Scientist: The target is the hydrogenase maturation nickel metallochaperone HypA from Bacillota: MHEGAVCTEIIDIVSRAAAANDIRKVDEIILSVGPYSCLNPGQLNFYFEVAREGTCMAQASILVERDEALTGVSQMYIREIRGE

The starting minibinder is: GPPPPTLTPTSKKGGGSTYSFRYELQAAEEYEENEEDELLFERNLFRSLARRNSKSNADIRALLREFDRTEFEADDMDEVMNYFRRLLAILRQ

Predicted structure:
Amino acid sequence: MHEGAVCTEIIDIVSRAAAANDIRKVDEIILSVGPYSCLNPGQLNFYFEVAREGTCMAQASILVERDEALTGVSQMYIREIRGE
Amino acid sequence: GPPPPTLTPTSKKGGGSTYSFRYELQAAEEYEENEEDELLFERNLFRSLARRNSKSNADIRALLREFDRTEFEADDMDEVMNYFRRLLAILRQ
Repeated sequence: MHEGAVCTEIIDIVSRAAAANDIRKVDEIILSVGPYSCLNPGQLNFYFEVAREGTCMAQASILVERDEALTGVSQMYIREIRGE
Repeated sequence: GPPPPTLTPTSKKGGGSTYSFRYELQAAEEYEENEEDELLFERNLFRSLARRNSKSNADIRALLREFDRTEFEADDMDEVMNYFRRLLAILRQ
């Protein structure tokens, strides 16, 4: 599992979505993963803390939740963001 | 690239708003076959992040120069991760 790659994609898509919706500051990002995911939330947030600098997510964190409907071990999606 | 996701605002008490959307990530599909490819990925990621933050920060520029002079063996993942920790420490100042 490449948490760095996941982090990079999260930054890209959340930045684009925030710009499209006039969100200037993101506070929280909710990532849903399957029950058998090997994703390490601590490792993901380690990369995120480095990568968020200089973005609208500079003060945000990623909350990882489990979603039993996701059957693939690599399957994951962004469910929700909080911002202003 | 893919179109931006459609955000659905939902009400929330407090100073911020909550937006629901469903964007399935693609990056988790990648698999590296050996240590050398995994190390190269992490080195390139470090370089990219350090460069992005280097214009305004002399300590990061110095760290990046040190990184670029370092010769990594194929099993030096711990050393690359230590560079990430050092970058993070500078950013937290």

Colleague: All structures here, and all verdicts on whether binding rises, falls or holds, are computed rather than measured.

Scientist: The first trial changes binder tyrosine 23 to asparagine and arginine 52 to aspartate. Tyr23 rests on target Ile13, and Arg52 hydrogen-bonds to the target backbone at Ala51 and Glu53. Would these edits strengthen the grip?

Colleague: No, the predicted grip weakens. Asn23 still reaches Ile13, but the short, acidic Asp52 loses both bonds, a plausible cause.

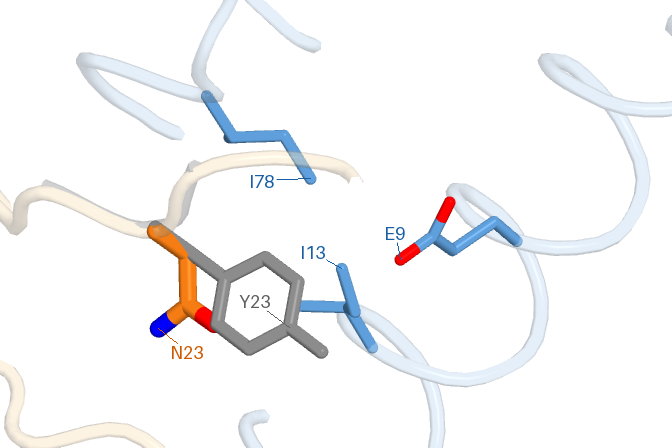
Tyrosine 23 to asparagine near target Glu9, Ile13 and Ile78, with the old side chain gray, the new orange and the target blue. Each close-up shows one of several predicted models, with close polar atoms joined by dashes; the discussion ignores those that don't recur across predictions.

Scientist: Classify arginine 22 to histidine with tyrosine 23 to histidine. Arg22 lies against target Tyr77 and hydrogen-bonds to it.

Colleague: Predicted neutral, so the parent sequence stays. His22 loses the bond, but both rings keep their packing, which may suffice.

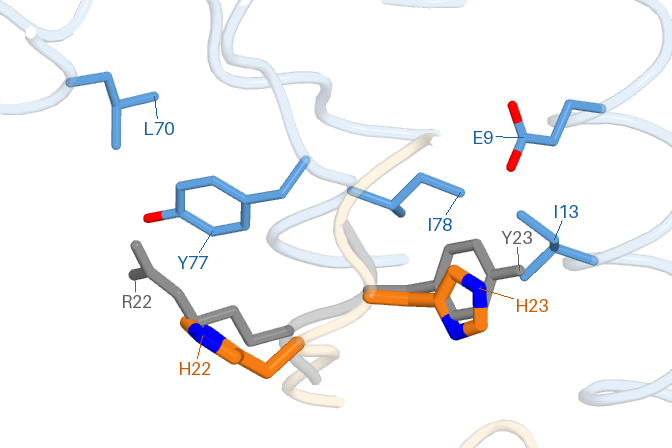
Arginine 22 and tyrosine 23 to histidine, near target Ile13, Tyr77 and Ile78.

Scientist: Next are glycine 16 to lysine and phenylalanine 21 to isoleucine, on the strand that pairs with the target. Gly16 grazes target Gly83, and Phe21 contacts Ile78 and Ile81. Does this variant bind more tightly?

Colleague: Yes, more tightly in the prediction, and it becomes the parent sequence. Lys16 forms salt bridges with target Asp27 and Glu84, despite the target's Lys25 nearby. Ile21, whose branched shape suits strands, touches target residues 78 through 81. Either edit could be responsible.

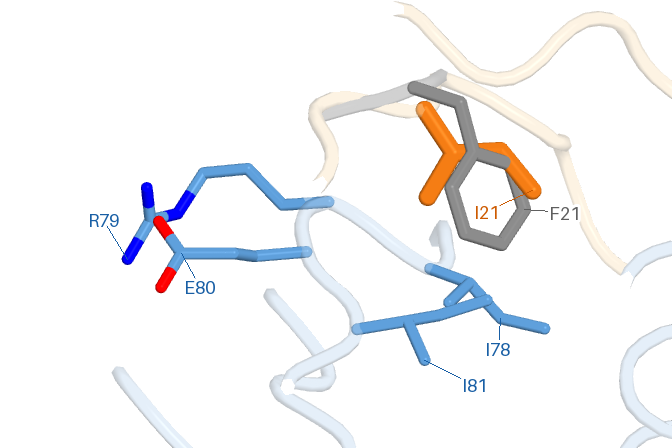
Phenylalanine 21 to isoleucine against target Ile78, Arg79, Glu80 and Ile81.

Scientist: Any benefit from serine 17 to glycine, alanine 27 to tyrosine and glutamate 30 to aspartate? Ser17 pairs with target Gly83, loop residue Ala27 nestles against Ala5, Val6 and Glu9, and Glu30 skims His2 and Ala5.

Colleague: None, it's a predicted liability. Gly17 still pairs and Asp30 has no lasting contact. Tyr27 keeps only target Glu9, suggesting it is too bulky here.

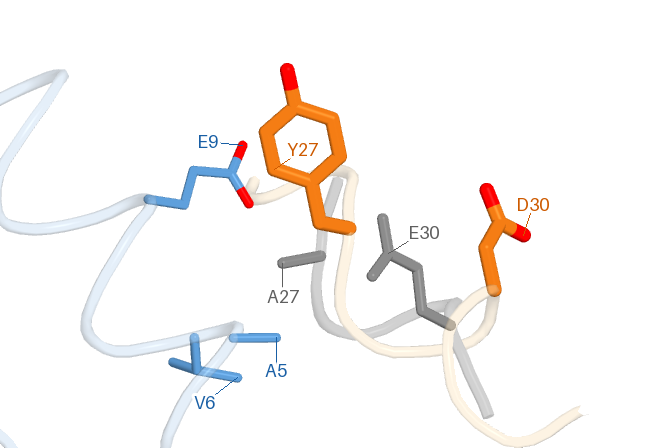
Alanine 27 to tyrosine and glutamate 30 to aspartate, near target Ala5, Val6 and Glu9.

Scientist: Tighter or looser after tyrosine 23 to lysine, methionine 81 to arginine and phenylalanine 84 to alanine? Tyr23 now touches target Glu9, Ile13 and Ile78, while Met81 and Phe84 meet its Phe46, and Phe84 also Tyr47.

Colleague: Much looser, as modelled. Lys23 loses its hydrogen bond to Glu9, Arg81 only brushes the target, and Ala84 misses Tyr47. The aromatic patch probably needs sizeable nonpolar partners.

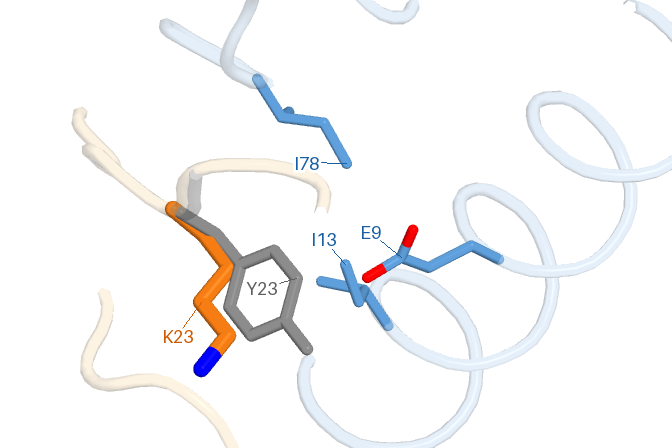
Tyrosine 23 to lysine near target Glu9, Ile13 and Ile78.

Scientist: Predict the consequence of leucine 25 to isoleucine, glutamine 26 to arginine and leucine 91 to glutamine. Leu25 sits among target Glu9, Ile10, Leu31, Met76 and Ile78. Gln26's backbone bonds to target Glu9, and Leu91 touches Val50 and Glu53.

Colleague: Probably stronger engagement, and all three edits join the parent sequence. Ile25 trades target Ile10 and Leu31 for Val6, Arg26 keeps the backbone bond, and Gln91 hydrogen-bonds to Val50's backbone. That bond may help, as may positive charge near Glu9, but neither is isolated.

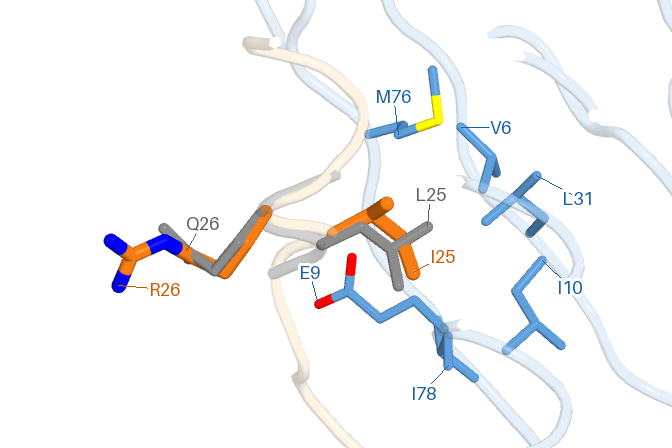
Leucine 25 to isoleucine and glutamine 26 to arginine, near target Val6, Glu9, Met76 and Ile78.

Scientist: Would leucine 45 to isoleucine and leucine 87 to phenylalanine strengthen the grip? From their helices, Leu45 contacts target Gly4 and Tyr47, and Leu87 contacts Val50.

Colleague: No, the computed grip weakens sharply. Ile45 loses Tyr47, and Phe87 has no stable contact. Both remain hydrophobic, so shape seems to matter.

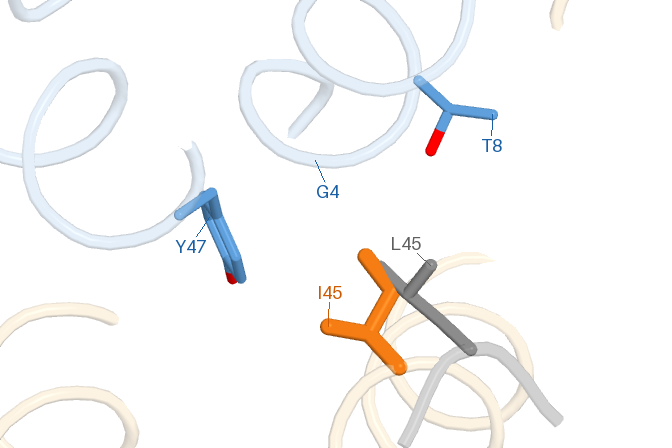
Leucine 45 to isoleucine near target Gly4, Thr8 and Tyr47.

Scientist: Classify proline 2 to valine with alanine 28 to serine. Pro2's backbone bonds to target Arg16, and Ala28 lies against Ser74 and Met76.

Colleague: Neutral in the prediction, so neither is kept. Val2 loses its bond, while Ser28 adds one to target Ser74's backbone and touches Met1. These may cancel out.

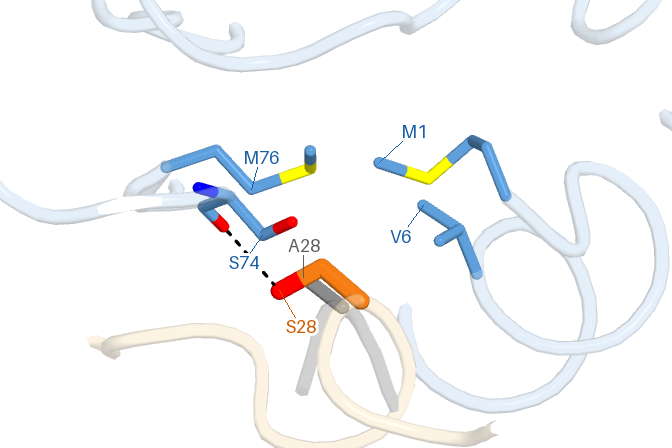
Alanine 28 to serine near target Met1, Ser74 and Met76.

Scientist: Take alanine 27 to glutamine, arginine 52 to leucine and glutamine 91 to tyrosine. The old residues hydrogen-bond to target Glu9, Ala51 and Glu53, and Val50, respectively. Is binding tighter than the parent sequence's?

Colleague: No, it is predicted to be far less tight. All those bonds disappear, a likely cause, though Tyr91 still leans on target Val50 and Glu53.

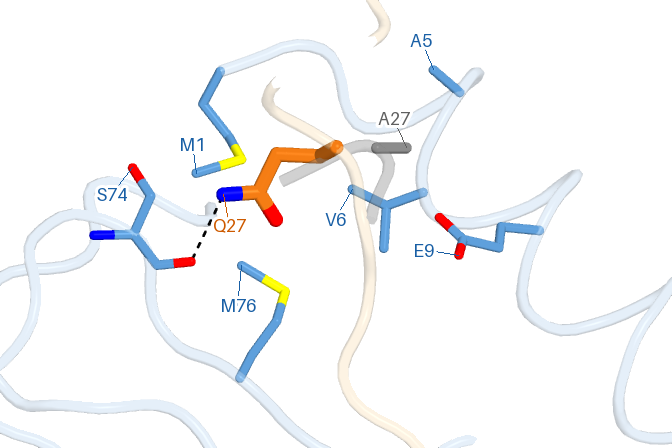
Alanine 27 to glutamine near target Ala5, Val6 and Glu9.

Scientist: Any benefit from tyrosine 19 to phenylalanine and arginine 22 to glutamate? Tyr19 rests on target Ile23, and Arg22 on Tyr77.

Colleague: No predicted benefit, no harm, and the parent sequence stands. Phe19 also packs against target Ile81, and Glu22 swaps Tyr77 for a salt bridge with Arg79. Strand pairing survives, which may matter more.

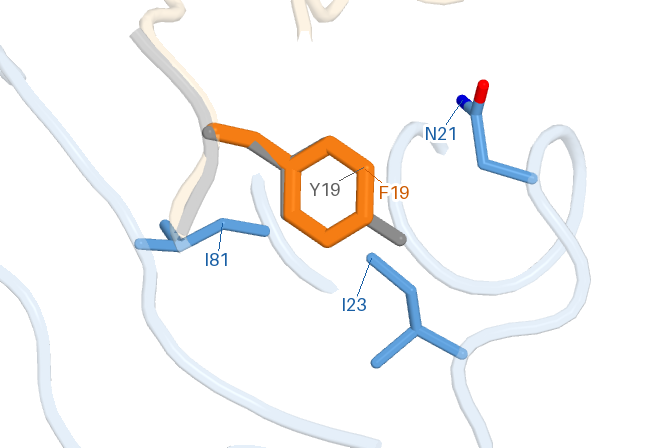
Tyrosine 19 to phenylalanine near target Asn21, Ile23 and Ile81.

Scientist: Tighter or looser after leucine 7 to phenylalanine, glutamate 29 to arginine and arginine 85 to leucine? Leu7 touches target Ala17, Asn21 and Ile81, Glu29 grazes Ser74, and Arg85 meets Phe46.

Colleague: Far looser, by prediction. Phe7 adds target Ile23, Leu85 keeps Phe46, and Arg29 makes no steady contact. Binder Leu88 slips off Phe46, but the contacts hardly explain so large a drop.

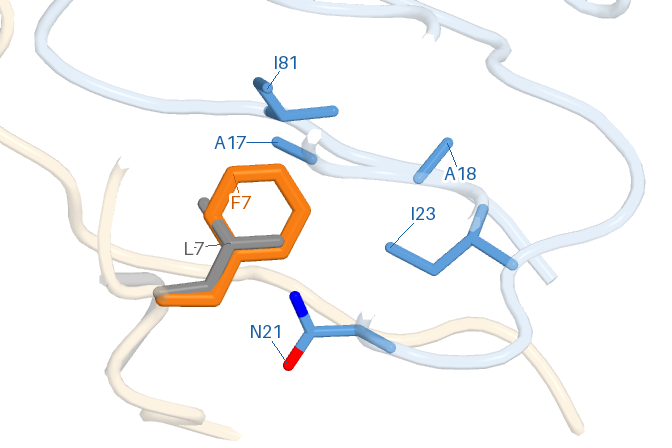
Leucine 7 to phenylalanine near target Ala17, Asn21, Ile23 and Ile81.

Scientist: Predict the consequence of leucine 7 to proline, glutamate 24 to alanine and arginine 85 to tyrosine. Leu7 and Arg85 sit as before, and Glu24 lies against target Tyr77.

Colleague: Probably much weaker engagement. No reliable bound arrangement emerges, so contacts can't say why. Both trials replacing Leu7 and Arg85 fare badly, hinting that at least one matters.

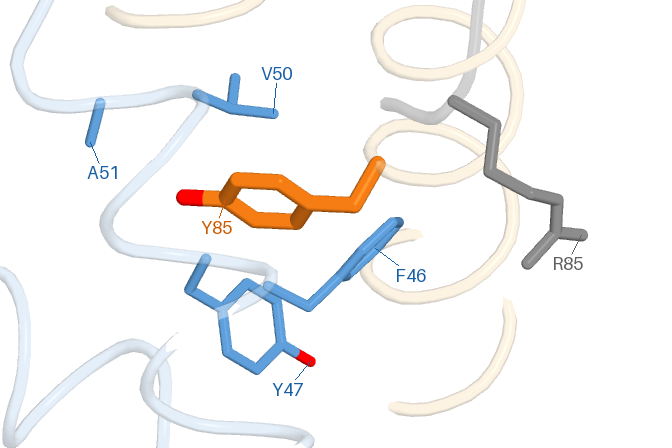
Arginine 85 to tyrosine near target Phe46, Tyr47 and Val50.

Scientist: Would alanine 27 to glutamine, glutamate 30 to lysine and arginine 52 to lysine strengthen the grip? Ala27 and Glu30 face the start of the target chain, and Arg52 bonds to its backbone at Ala51 and Glu53.

Colleague: No, the expected grip is much weaker, and the binder's placement is too uncertain to read. Every trial replacing Ala27 or Arg52 has lost ground, though always alongside other edits.

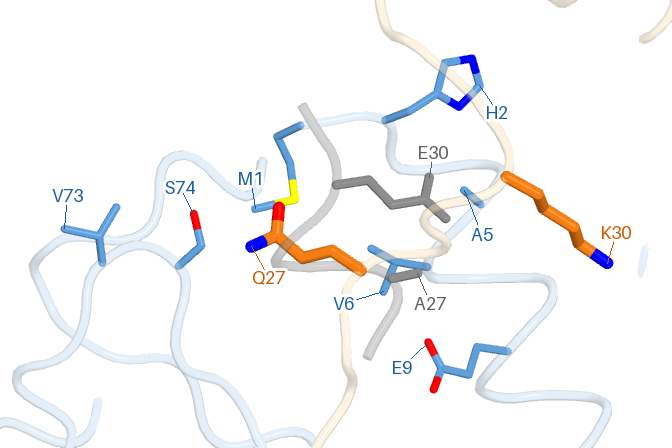
Alanine 27 to glutamine and glutamate 30 to lysine, near target His2, Ala5, Val6 and Glu9.

Scientist: Classify arginine 22 to glutamine with leucine 49 to valine. They start against target Tyr77 and Ala51, respectively.

Colleague: Computed as neutral, and not carried forward. Gln22 hydrogen-bonds to target Arg79 instead, and Val49 adds Val50. Position 22 appears tolerant, perhaps because it has alternative partners.

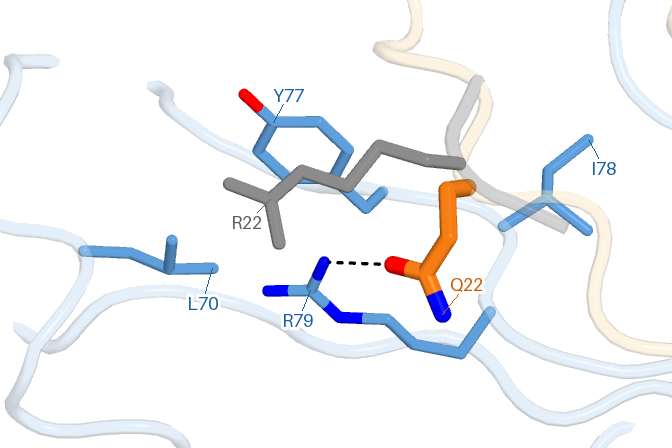
Arginine 22 to glutamine near target Tyr77, Ile78 and Arg79.

Scientist: Does serine 17 to glutamate with glutamate 24 to glycine bind more tightly? Ser17 pairs with target Gly83, and Glu24 rests on Tyr77.

Colleague: No, less tightly in the model. Glu17 still pairs, but Gly24 scarcely reaches Tyr77, and glycine's flexibility may loosen the strand.

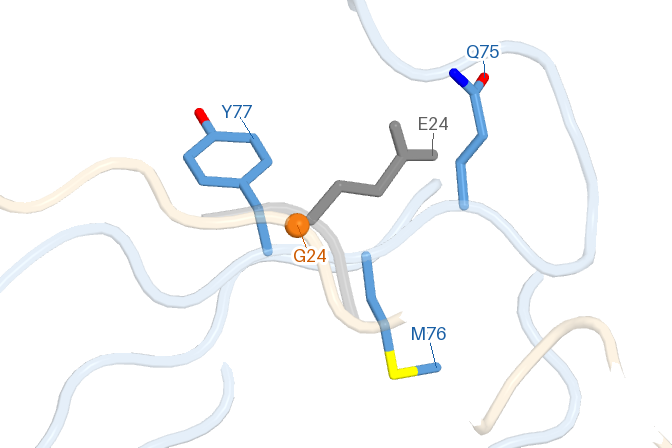
Glutamate 24 to glycine near target Gln75, Met76 and Tyr77.

Scientist: Any benefit from lysine 16 to isoleucine, serine 17 to proline and isoleucine 21 to methionine? Lys16 now only brushes target Asp27, Gly83 and Glu84, Ser17 pairs with Gly83, and Ile21 spans target residues 78 through 81.

Colleague: Neither benefit nor harm is predicted, so the parent sequence stays. Met21 packs only against target Ile78, but Ile16 gains Arg82 and Pro17 gains Glu84, possibly compensating.

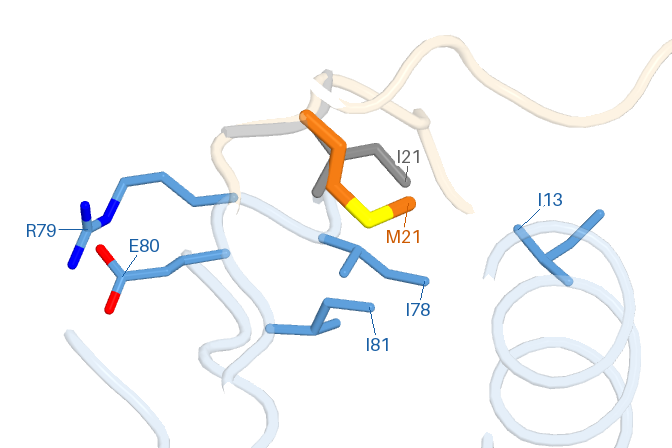
Isoleucine 21 to methionine near target Ile78, Arg79, Glu80 and Ile81.

Scientist: Which design is best overall?

Colleague: The one carrying Lys16, Ile21, Ile25, Arg26 and Gln91. It is predicted to bind far better than the start, with a confidently modelled interface: GPPPPTLTPTSKKGGKSTYSIRYEIRAAEEYEENEEDELLFERNLFRSLARRNSKSNADIRALLREFDRTEFEADDMDEVMNYFRRLLAIQRQ

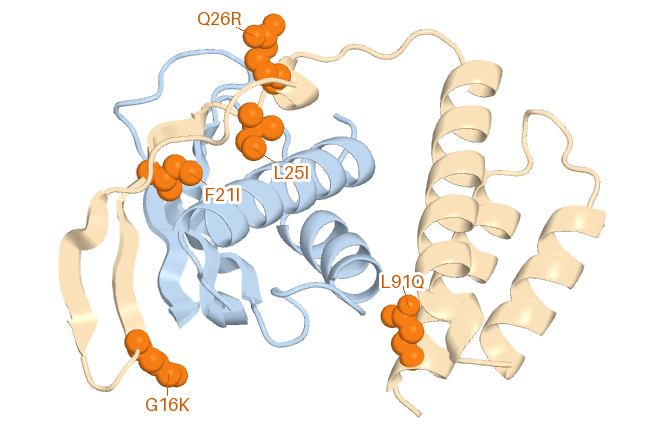
The final complex, with the target pale blue, the binder pale orange and the changed side chains as orange spheres.

Scientist: What does this target want from a binder?

Colleague: The predictions favor a binder strand and loop, residues 17 to 25, pairing backbone to backbone with target Met76 through Gly83. That stretch suits nonpolar side chains at 21 and 25 and a ring at 23, while 22 accepts varied polar ones. Small Ala27 fits against target Ala5 and Val6, with the loop's backbone bonding to Glu9.

On the binder's helices, they favor Leu45, Met81, Phe84 and Leu87 covering target Phe46, Tyr47 and Val50, and hydrogen-bond donors, Arg52 and Gln91, reaching the target backbone nearby. They argue against bulk at 27, glycine within the strand, replacing Leu7 and Arg85 together, and shrinking, charging or reshaping that hydrophobic patch. Because the edits came in groups, each single-position preference remains an inference.